# Side-chain swaps in a minibinder against a TlpA family reductase

The target is a TlpA family protein disulfide reductase from Actinomycetota.

Target sequence: MILRHRRAITTIPRLGLFMAALVVGACGGGSSDSASGPSAVKFTAADGSEASLSSMAGTPVVVNMWATWCTPCVKEMPAFDEVASSTDGVRVIGVNVGDTAEAASEFADELGVTYEQFTDPDGNLSTALAVSGLPATAFVDADGKVVDVHQGAYTADELRDAISQHFPDPDGGTTP

Starting binder: SEEDVIDAILHRIMTTLNDEFFILMKTSPDEALVRRAQDAARDLLRAYLPYSRRRQREKAARRQ

In silico complex, binder last:
Amino acid sequence: MILRHRRAITTIPRLGLFMAALVVGACGGGSSDSASGPSAVKFTAADGSEASLSSMAGTPVVVNMWATWCTPCVKEMPAFDEVASSTDGVRVIGVNVGDTAEAASEFADELGVTYEQFTDPDGNLSTALAVSGLPATAFVDADGKVVDVHQGAYTADELRDAISQHFPDPDGGTTP
Amino acid sequence: SEEDVIDAILHRIMTTLNDEFFILMKTSPDEALVRRAQDAARDLLRAYLPYSRRRQREKAARRQ
């Protein structure tokens, strides 16, 4: 709870240089303008800190939405864990929908999955993505934009195929 | 095979129960009832998982 504070004002140290160069502010596409899209919706990291899909920009993200009572979710989660451990260039995360953080964490441990887990106890992300049932998988590009939402379970092979279709691998892969 | 038939039946039962719990959770105003249903569904799922994981390993071994 200590204010990390920055009493010091954030800075405008490079303003002079900047004003000379950029009369052409044609790119008003502010990152801060994405506060209203599904990518701006807040959910909770395992340490209790706030997260959003837009805060994960910089790499593609595969979002596995699941619940502790959802049998097909739980059956597919080992496939997500396998792909997370064997696929570079994509971040695979789980987002538990509607359970308490404690129940979600305990159940993920019982399943033995190790990929990164988040919680959405109020269902804000799943609602913003128009998820009508679980399991659901969201594909988020490196700009933080949701490019697809898949309803239904994946095998590991199906998930790899979907990742390749949405996020083509670097050409370093041997064959598809 | 007899094991594949049993596996298919159990899969269908568990999938059907998932759909029923989802509907209950979306439609019930009774939070205590919903929580009890979630706990029961989670307990049932815990009982099913060892069987399901064993079957998955057995089917993977046959394909290799």

All structures and outcomes here are computed, so each verdict comes from a predicted interface and none from an experiment.

## The surface around target Phe107 and Trp69

The first candidate swaps binder Leu49 to Val in helix 2, where the leucine rests against target Phe107. Per the model, binding moves downward relative to the starting design, which remains the parent (the best design so far). The variant cannot be placed reliably, but valine may be too short to cover the same surface.

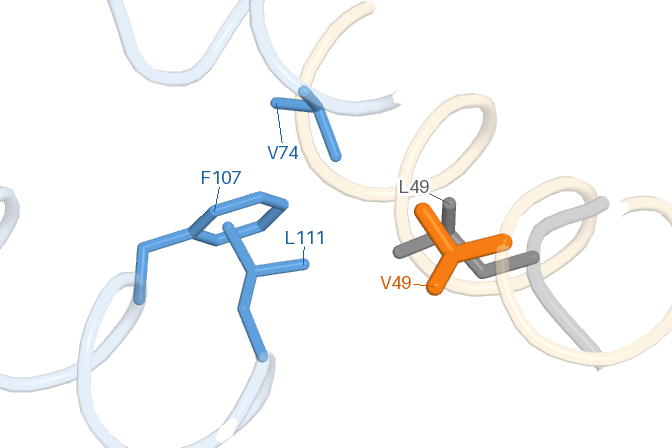
Leu49 to Val overlaid on the parent's pose near target Val74, Phe107 and Leu111, with the old side chain gray, the new one orange and target residues blue. Here and below, any dashes link polar atoms that lie close in one sampled model; the text goes by what most predictions agree on, which may be fewer bonds.

In helix 1, binder Asn18 lies against target Cys70 and Pro72. With Asn18 to Arg, the predicted complex is likely looser than the parent's. No dependable arrangement emerges, and a long, charged side chain plausibly lacks room here.

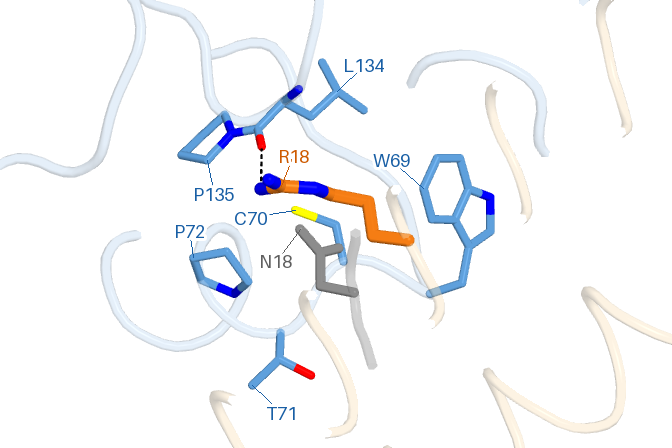
Asn18 to Arg beside target Trp69, Cys70, Thr71 and Pro72.

The next candidate combines Asn18 to Ser, at that same spot, with Ser52 to Tyr, where the binder's serine only grazes target Lys75. Were the binder to take on both, the predicted result would be a large improvement in binding, and this becomes the parent.

Ser18 hydrogen-bonds to the backbone of target Trp69 and Thr71 and touches Cys70. Tyr52 lies against target Lys75, as binder Tyr48 now does too. A small hydroxyl probably fits close to the backbone, while aromatic rings can cover lysine's hydrocarbon stem. Since the swaps come together, neither gets sole credit.

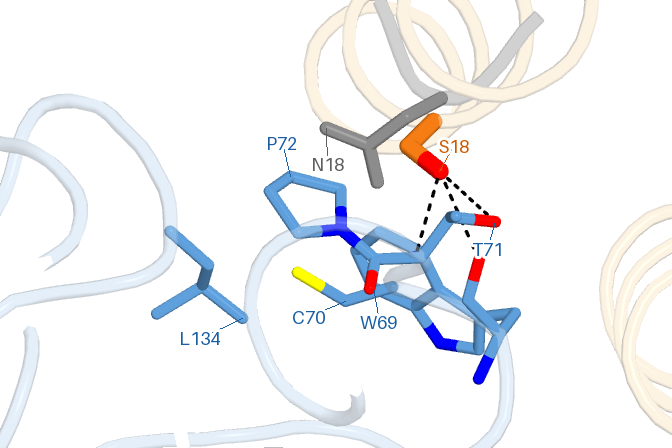
Asn18 to Ser beside target Trp69, Cys70 and Thr71.

Binder Phe22 nestles among target Trp69, Ser132, Gly133 and Leu134. After Phe22 to Tyr, modelled binding drops below the parent's. The tyrosine keeps those neighbors and adds target Val131, including a backbone hydrogen bond, so the contacts alone don't explain the loss. Stripping water from the hydroxyl may cost more than that bond repays.

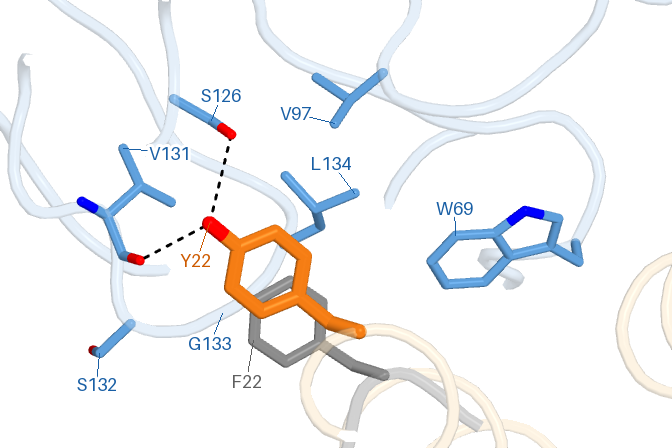
Phe22 to Tyr among target Trp69 and Val131 through Leu134.

## Target Lys75 and Thr71

Swapping Tyr52 to Arg replaces the binder ring that leans on target Lys75. The predicted complex is likely much looser than the parent's. Arginine still touches the lysine but brings a positive charge close to it, so repulsion is a reasonable suspect. Binder Met14 gains a backbone hydrogen bond to target Thr71. However, binder Arg42 loses its hydrogen bond to target Thr68, and binder Tyr48 loses its contact with Thr71 and its hydrogen bond to Lys75.

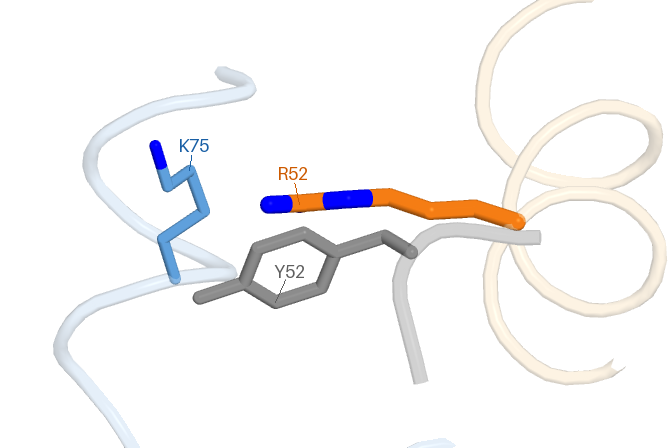
Tyr52 to Arg next to target Lys75.

Another candidate pairs Tyr52 to Glu, again beside target Lys75, with Lys26 to Met, where the binder has no consistent partner. Taking on both would mean a large predicted loss of binding. The model settles on no clear arrangement. Offering Lys75 an opposite charge does not rescue this pair, although either swap could be responsible.

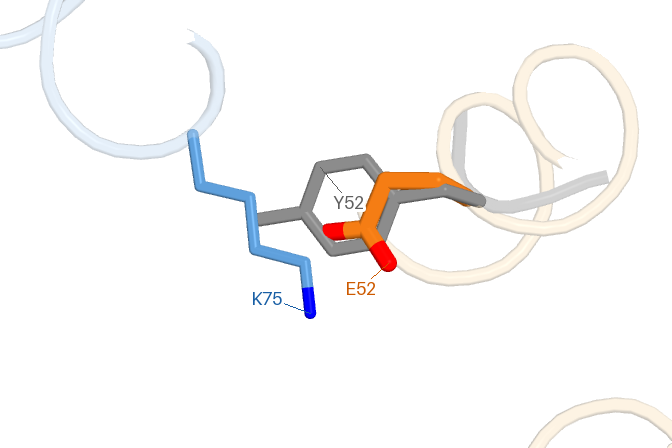
Tyr52 to Glu overlaid on the parent's pose next to target Lys75.

Binder Met14 covers target Thr71. Per the model, Met14 to Ser sends binding sharply downward. There is no trustworthy structure to inspect, but serine presumably lacks the reach and nonpolar surface to replace methionine.

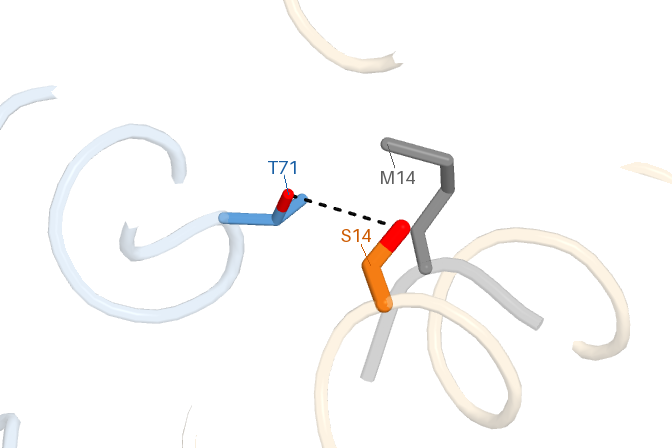
Met14 to Ser beside target Thr71.

## Target Asp99, Phe107 and Glu110

Here Met14 to Ser, opposite target Thr71, comes with Arg42 to Ile. Binder Arg42 touches target Thr68 and Phe107, hydrogen-bonds to Thr68 and forms a salt bridge with Asp99. The modelled complex is likely far looser than the parent's, and its geometry is uncertain. Met14 to Ser is already very costly alone, so this says little about isoleucine.

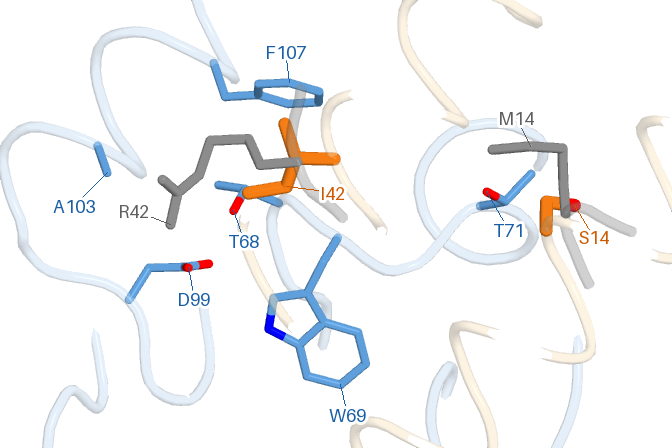
Arg42 to Ile and Met14 to Ser overlaid on the parent's pose near target Thr68, Thr71, Asp99 and Phe107.

Arg42 to Val changes only the binder residue linking target Thr68, Asp99 and Phe107. Were the binder to adopt it, the expected result would be a loss of binding. Valine touches target Thr68, Trp69 and Phe107 but supplies neither the hydrogen bond nor the salt bridge, which suggests that nonpolar contact is only part of arginine's job.

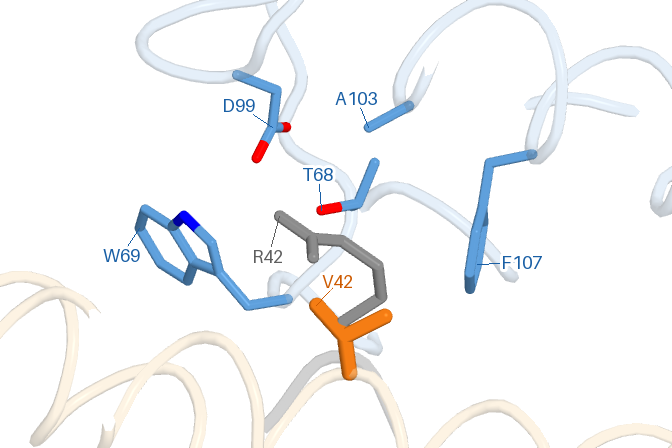
Arg42 to Val among target Thr68, Trp69, Asp99 and Phe107.

One helical turn along, binder Arg46 rests on target Phe107 and forms a salt bridge with Glu110. With Arg46 to Asn, computed binding falls far below the parent's. The variant has no reliable placement. A short, neutral amide probably cannot replace a side chain that both spans the ring and pairs with the acid.

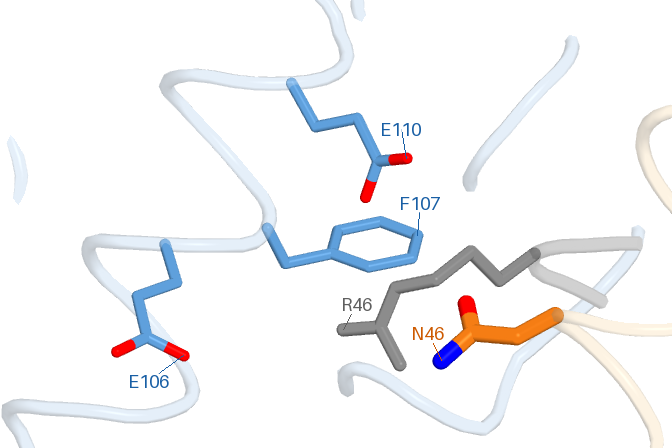
Arg46 to Asn near target Glu106, Phe107 and Glu110.

## Target Trp69 and the surrounding contacts

Phe22 to Val removes the binder ring lying between target Trp69 and the loop from Ser132 to Leu134. The predicted complex is likely much looser than the parent's. New contacts can't be assigned with confidence, but valine probably leaves much of that space unfilled.

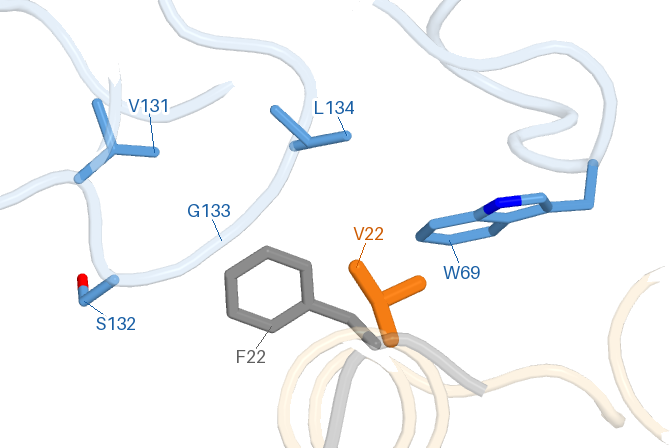
Phe22 to Val overlaid on the parent's pose near target Trp69 and Val131 through Leu134.

Lys26 to Tyr alters a binder position with no lasting target contact in this parent. Making the swap would bring a large predicted loss of binding. No convincing bound arrangement appears, and the parent's contacts don't explain why.

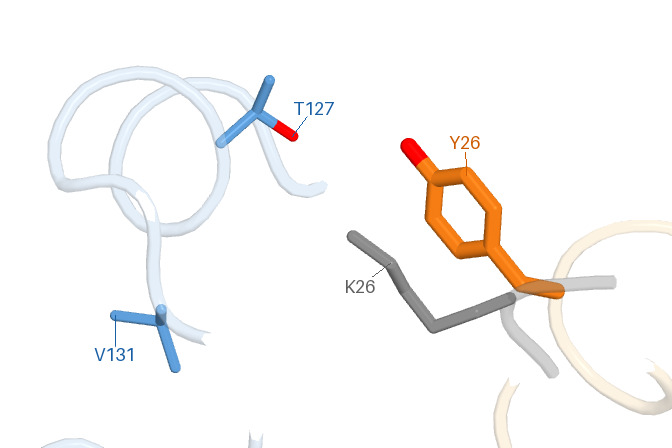
Lys26 to Tyr overlaid on the parent's pose near target Thr127 and Val131.

Arg42 to Met and Tyr52 to Gln arrive together, the first facing target Thr68, Asp99 and Phe107, the second facing Lys75. Per the model, binding moves steeply downward, with no well-defined complex. Losing the salt bridge and losing the ring could both matter, but their shares can't be separated.

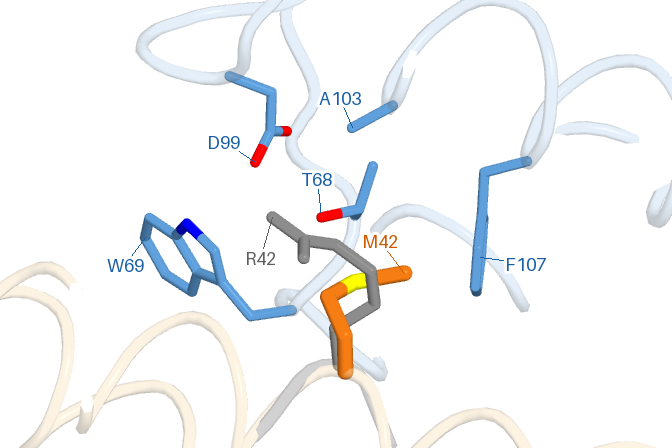
Arg42 to Met overlaid on the parent's pose near target Thr68, Asp99 and Phe107.

## Along binder helix 1 and across to helix 2

Binder His11 hydrogen-bonds to target Lys75. With His11 to Asp, the predicted complex is likely tighter than the parent's, and the swap is carried forward. Aspartate forms a salt bridge with Lys75, while binder Tyr48 gives up its hydrogen bond and packing with that lysine. The charge pair apparently outweighs what is lost.

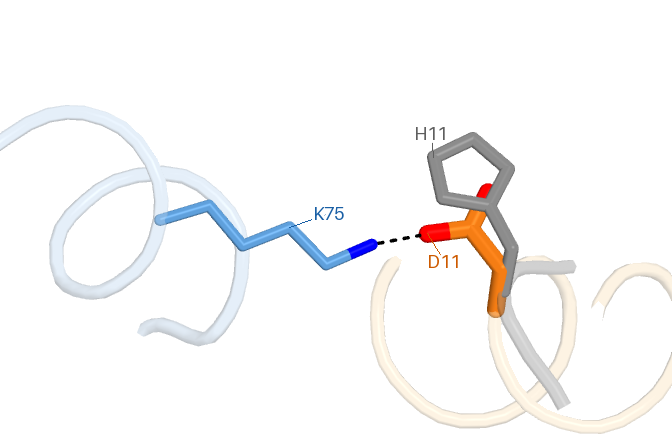
His11 to Asp next to target Lys75.

Binder Phe21 sits against target Trp69. Were the binder to take on Phe21 to Met, the predicted result would be improved binding, so this candidate becomes the parent. Methionine touches the same tryptophan, and binder Leu49 loses contact with target Phe107. Those contacts don't account for the gain, though a flexible side chain may fit the indole ring more comfortably.

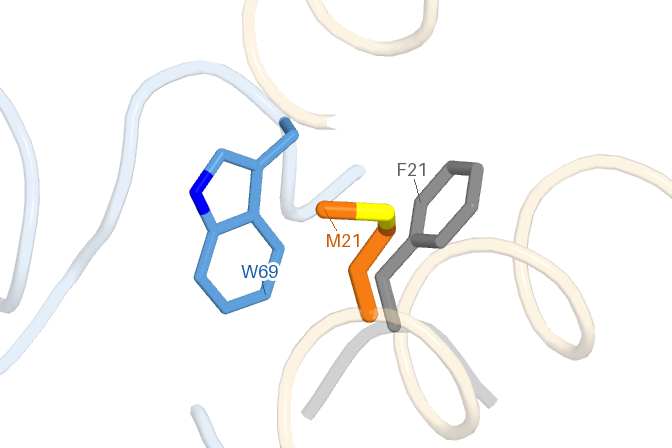
Phe21 to Met beside target Trp69.

In this parent, binder Lys26 hydrogen-bonds to target Ser126, Thr127 and the backbone of Gly123. After Lys26 to Gly, modelled binding moves far downward, and the binder's placement becomes uncertain. Glycine has no side chain to make those bonds and may also destabilize the helix.

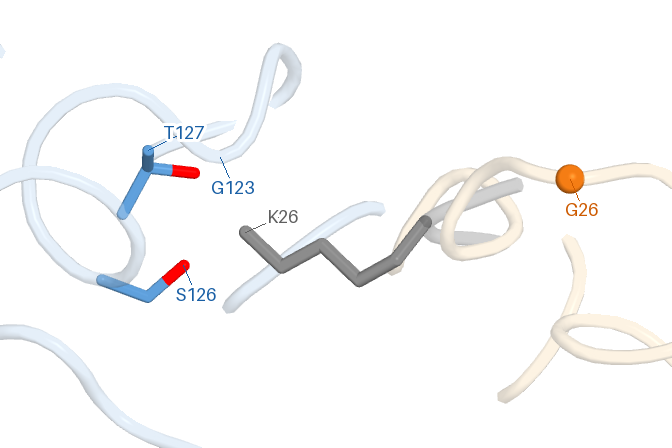
Lys26 to Gly overlaid on the parent's pose near target Gly123, Ser126 and Thr127.

Phe22 to Ile replaces a binder ring that now touches target Trp69 and Val131 through Leu134. The computed complex is likely looser than the parent's. Isoleucine keeps Trp69, Gly133 and Leu134 but misses Val131 and Ser132. Binder Lys26 trades its hydrogen bond to target Thr127 for packing and a backbone hydrogen bond at Ser132, and binder Arg42 loses its polar links to target Thr68 and Asp99. The smaller, branched side chain may shift how the whole binder sits.

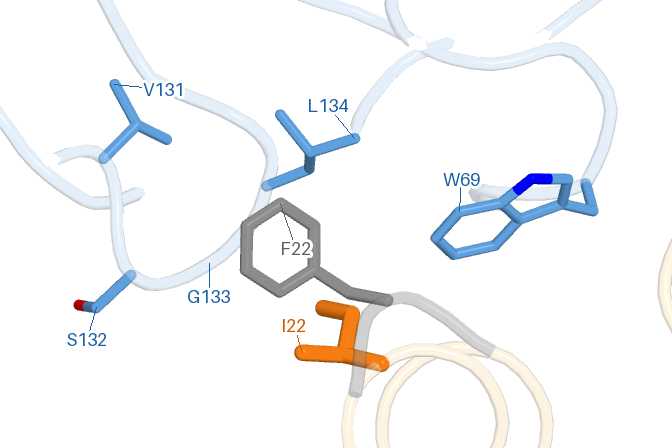
Phe22 to Ile among target Trp69 and Val131 through Leu134.

Met21 to Arg and Arg46 to Leu change the binder residue against target Trp69 and the one against Phe107 and Glu110. Together they would cause a large predicted loss of binding, leaving no dependable structure. One puts charge into a nonpolar contact and the other removes a salt bridge, so either or both could be the cause.

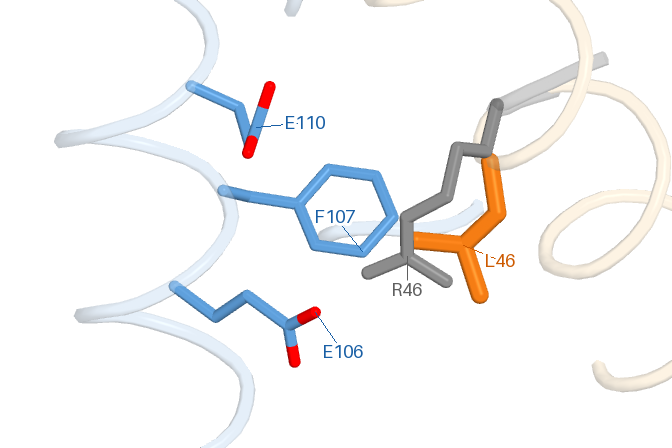
Arg46 to Leu near target Glu106, Phe107 and Glu110.

## What this target wants from a binder

The best design overall carries His11 to Asp, Asn18 to Ser, Phe21 to Met and Ser52 to Tyr. It is predicted to bind far better than the start, and its interface is modelled with confidence.

Final binder: SEEDVIDAILDRIMTTLSDEMFILMKTSPDEALVRRAQDAARDLLRAYLPYYRRRQREKAARRQ

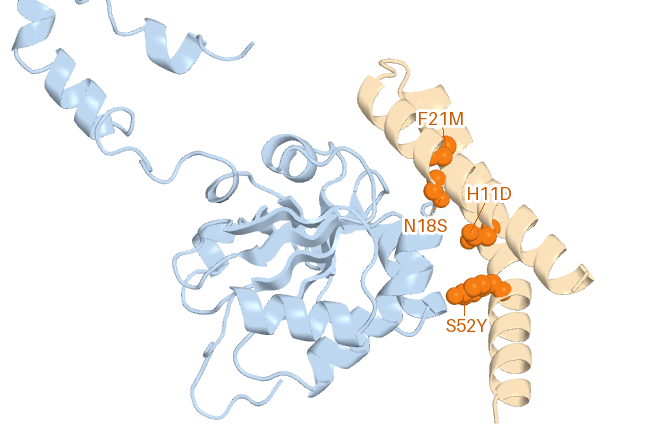
The whole final complex, with the target pale blue, the binder pale orange and side chains that differ from the start as orange spheres.

The predictions favor nonpolar cover for target Trp69 and Thr71. On the binder, that means Met14 over serine, Met21 over phenylalanine, and Phe22 over tyrosine, isoleucine or especially valine. Leu49, which ends up against target Val74, is preferred to valine. Binder Met25, Gln38, Leu45 and Tyr48 also line the interface but are never varied.

Around that patch, the predictions favor complementary charges and hydrogen bonds: binder Asp11 with target Lys75, Arg42 with Asp99 and Thr68, Arg46 with Glu110, and Lys26 with Gly123, Ser126 and Thr127. They also favor, as a pair, a small Ser18 against the target backbone and an aromatic Tyr52 along target Lys75.

They argue against arginine at binder positions 18 and 52, valine at 42, asparagine at 46, and tyrosine or glycine at 26. An extra hydrogen bond is not enough reason to keep a swap, since Tyr22 gains one and is still predicted to bind more weakly.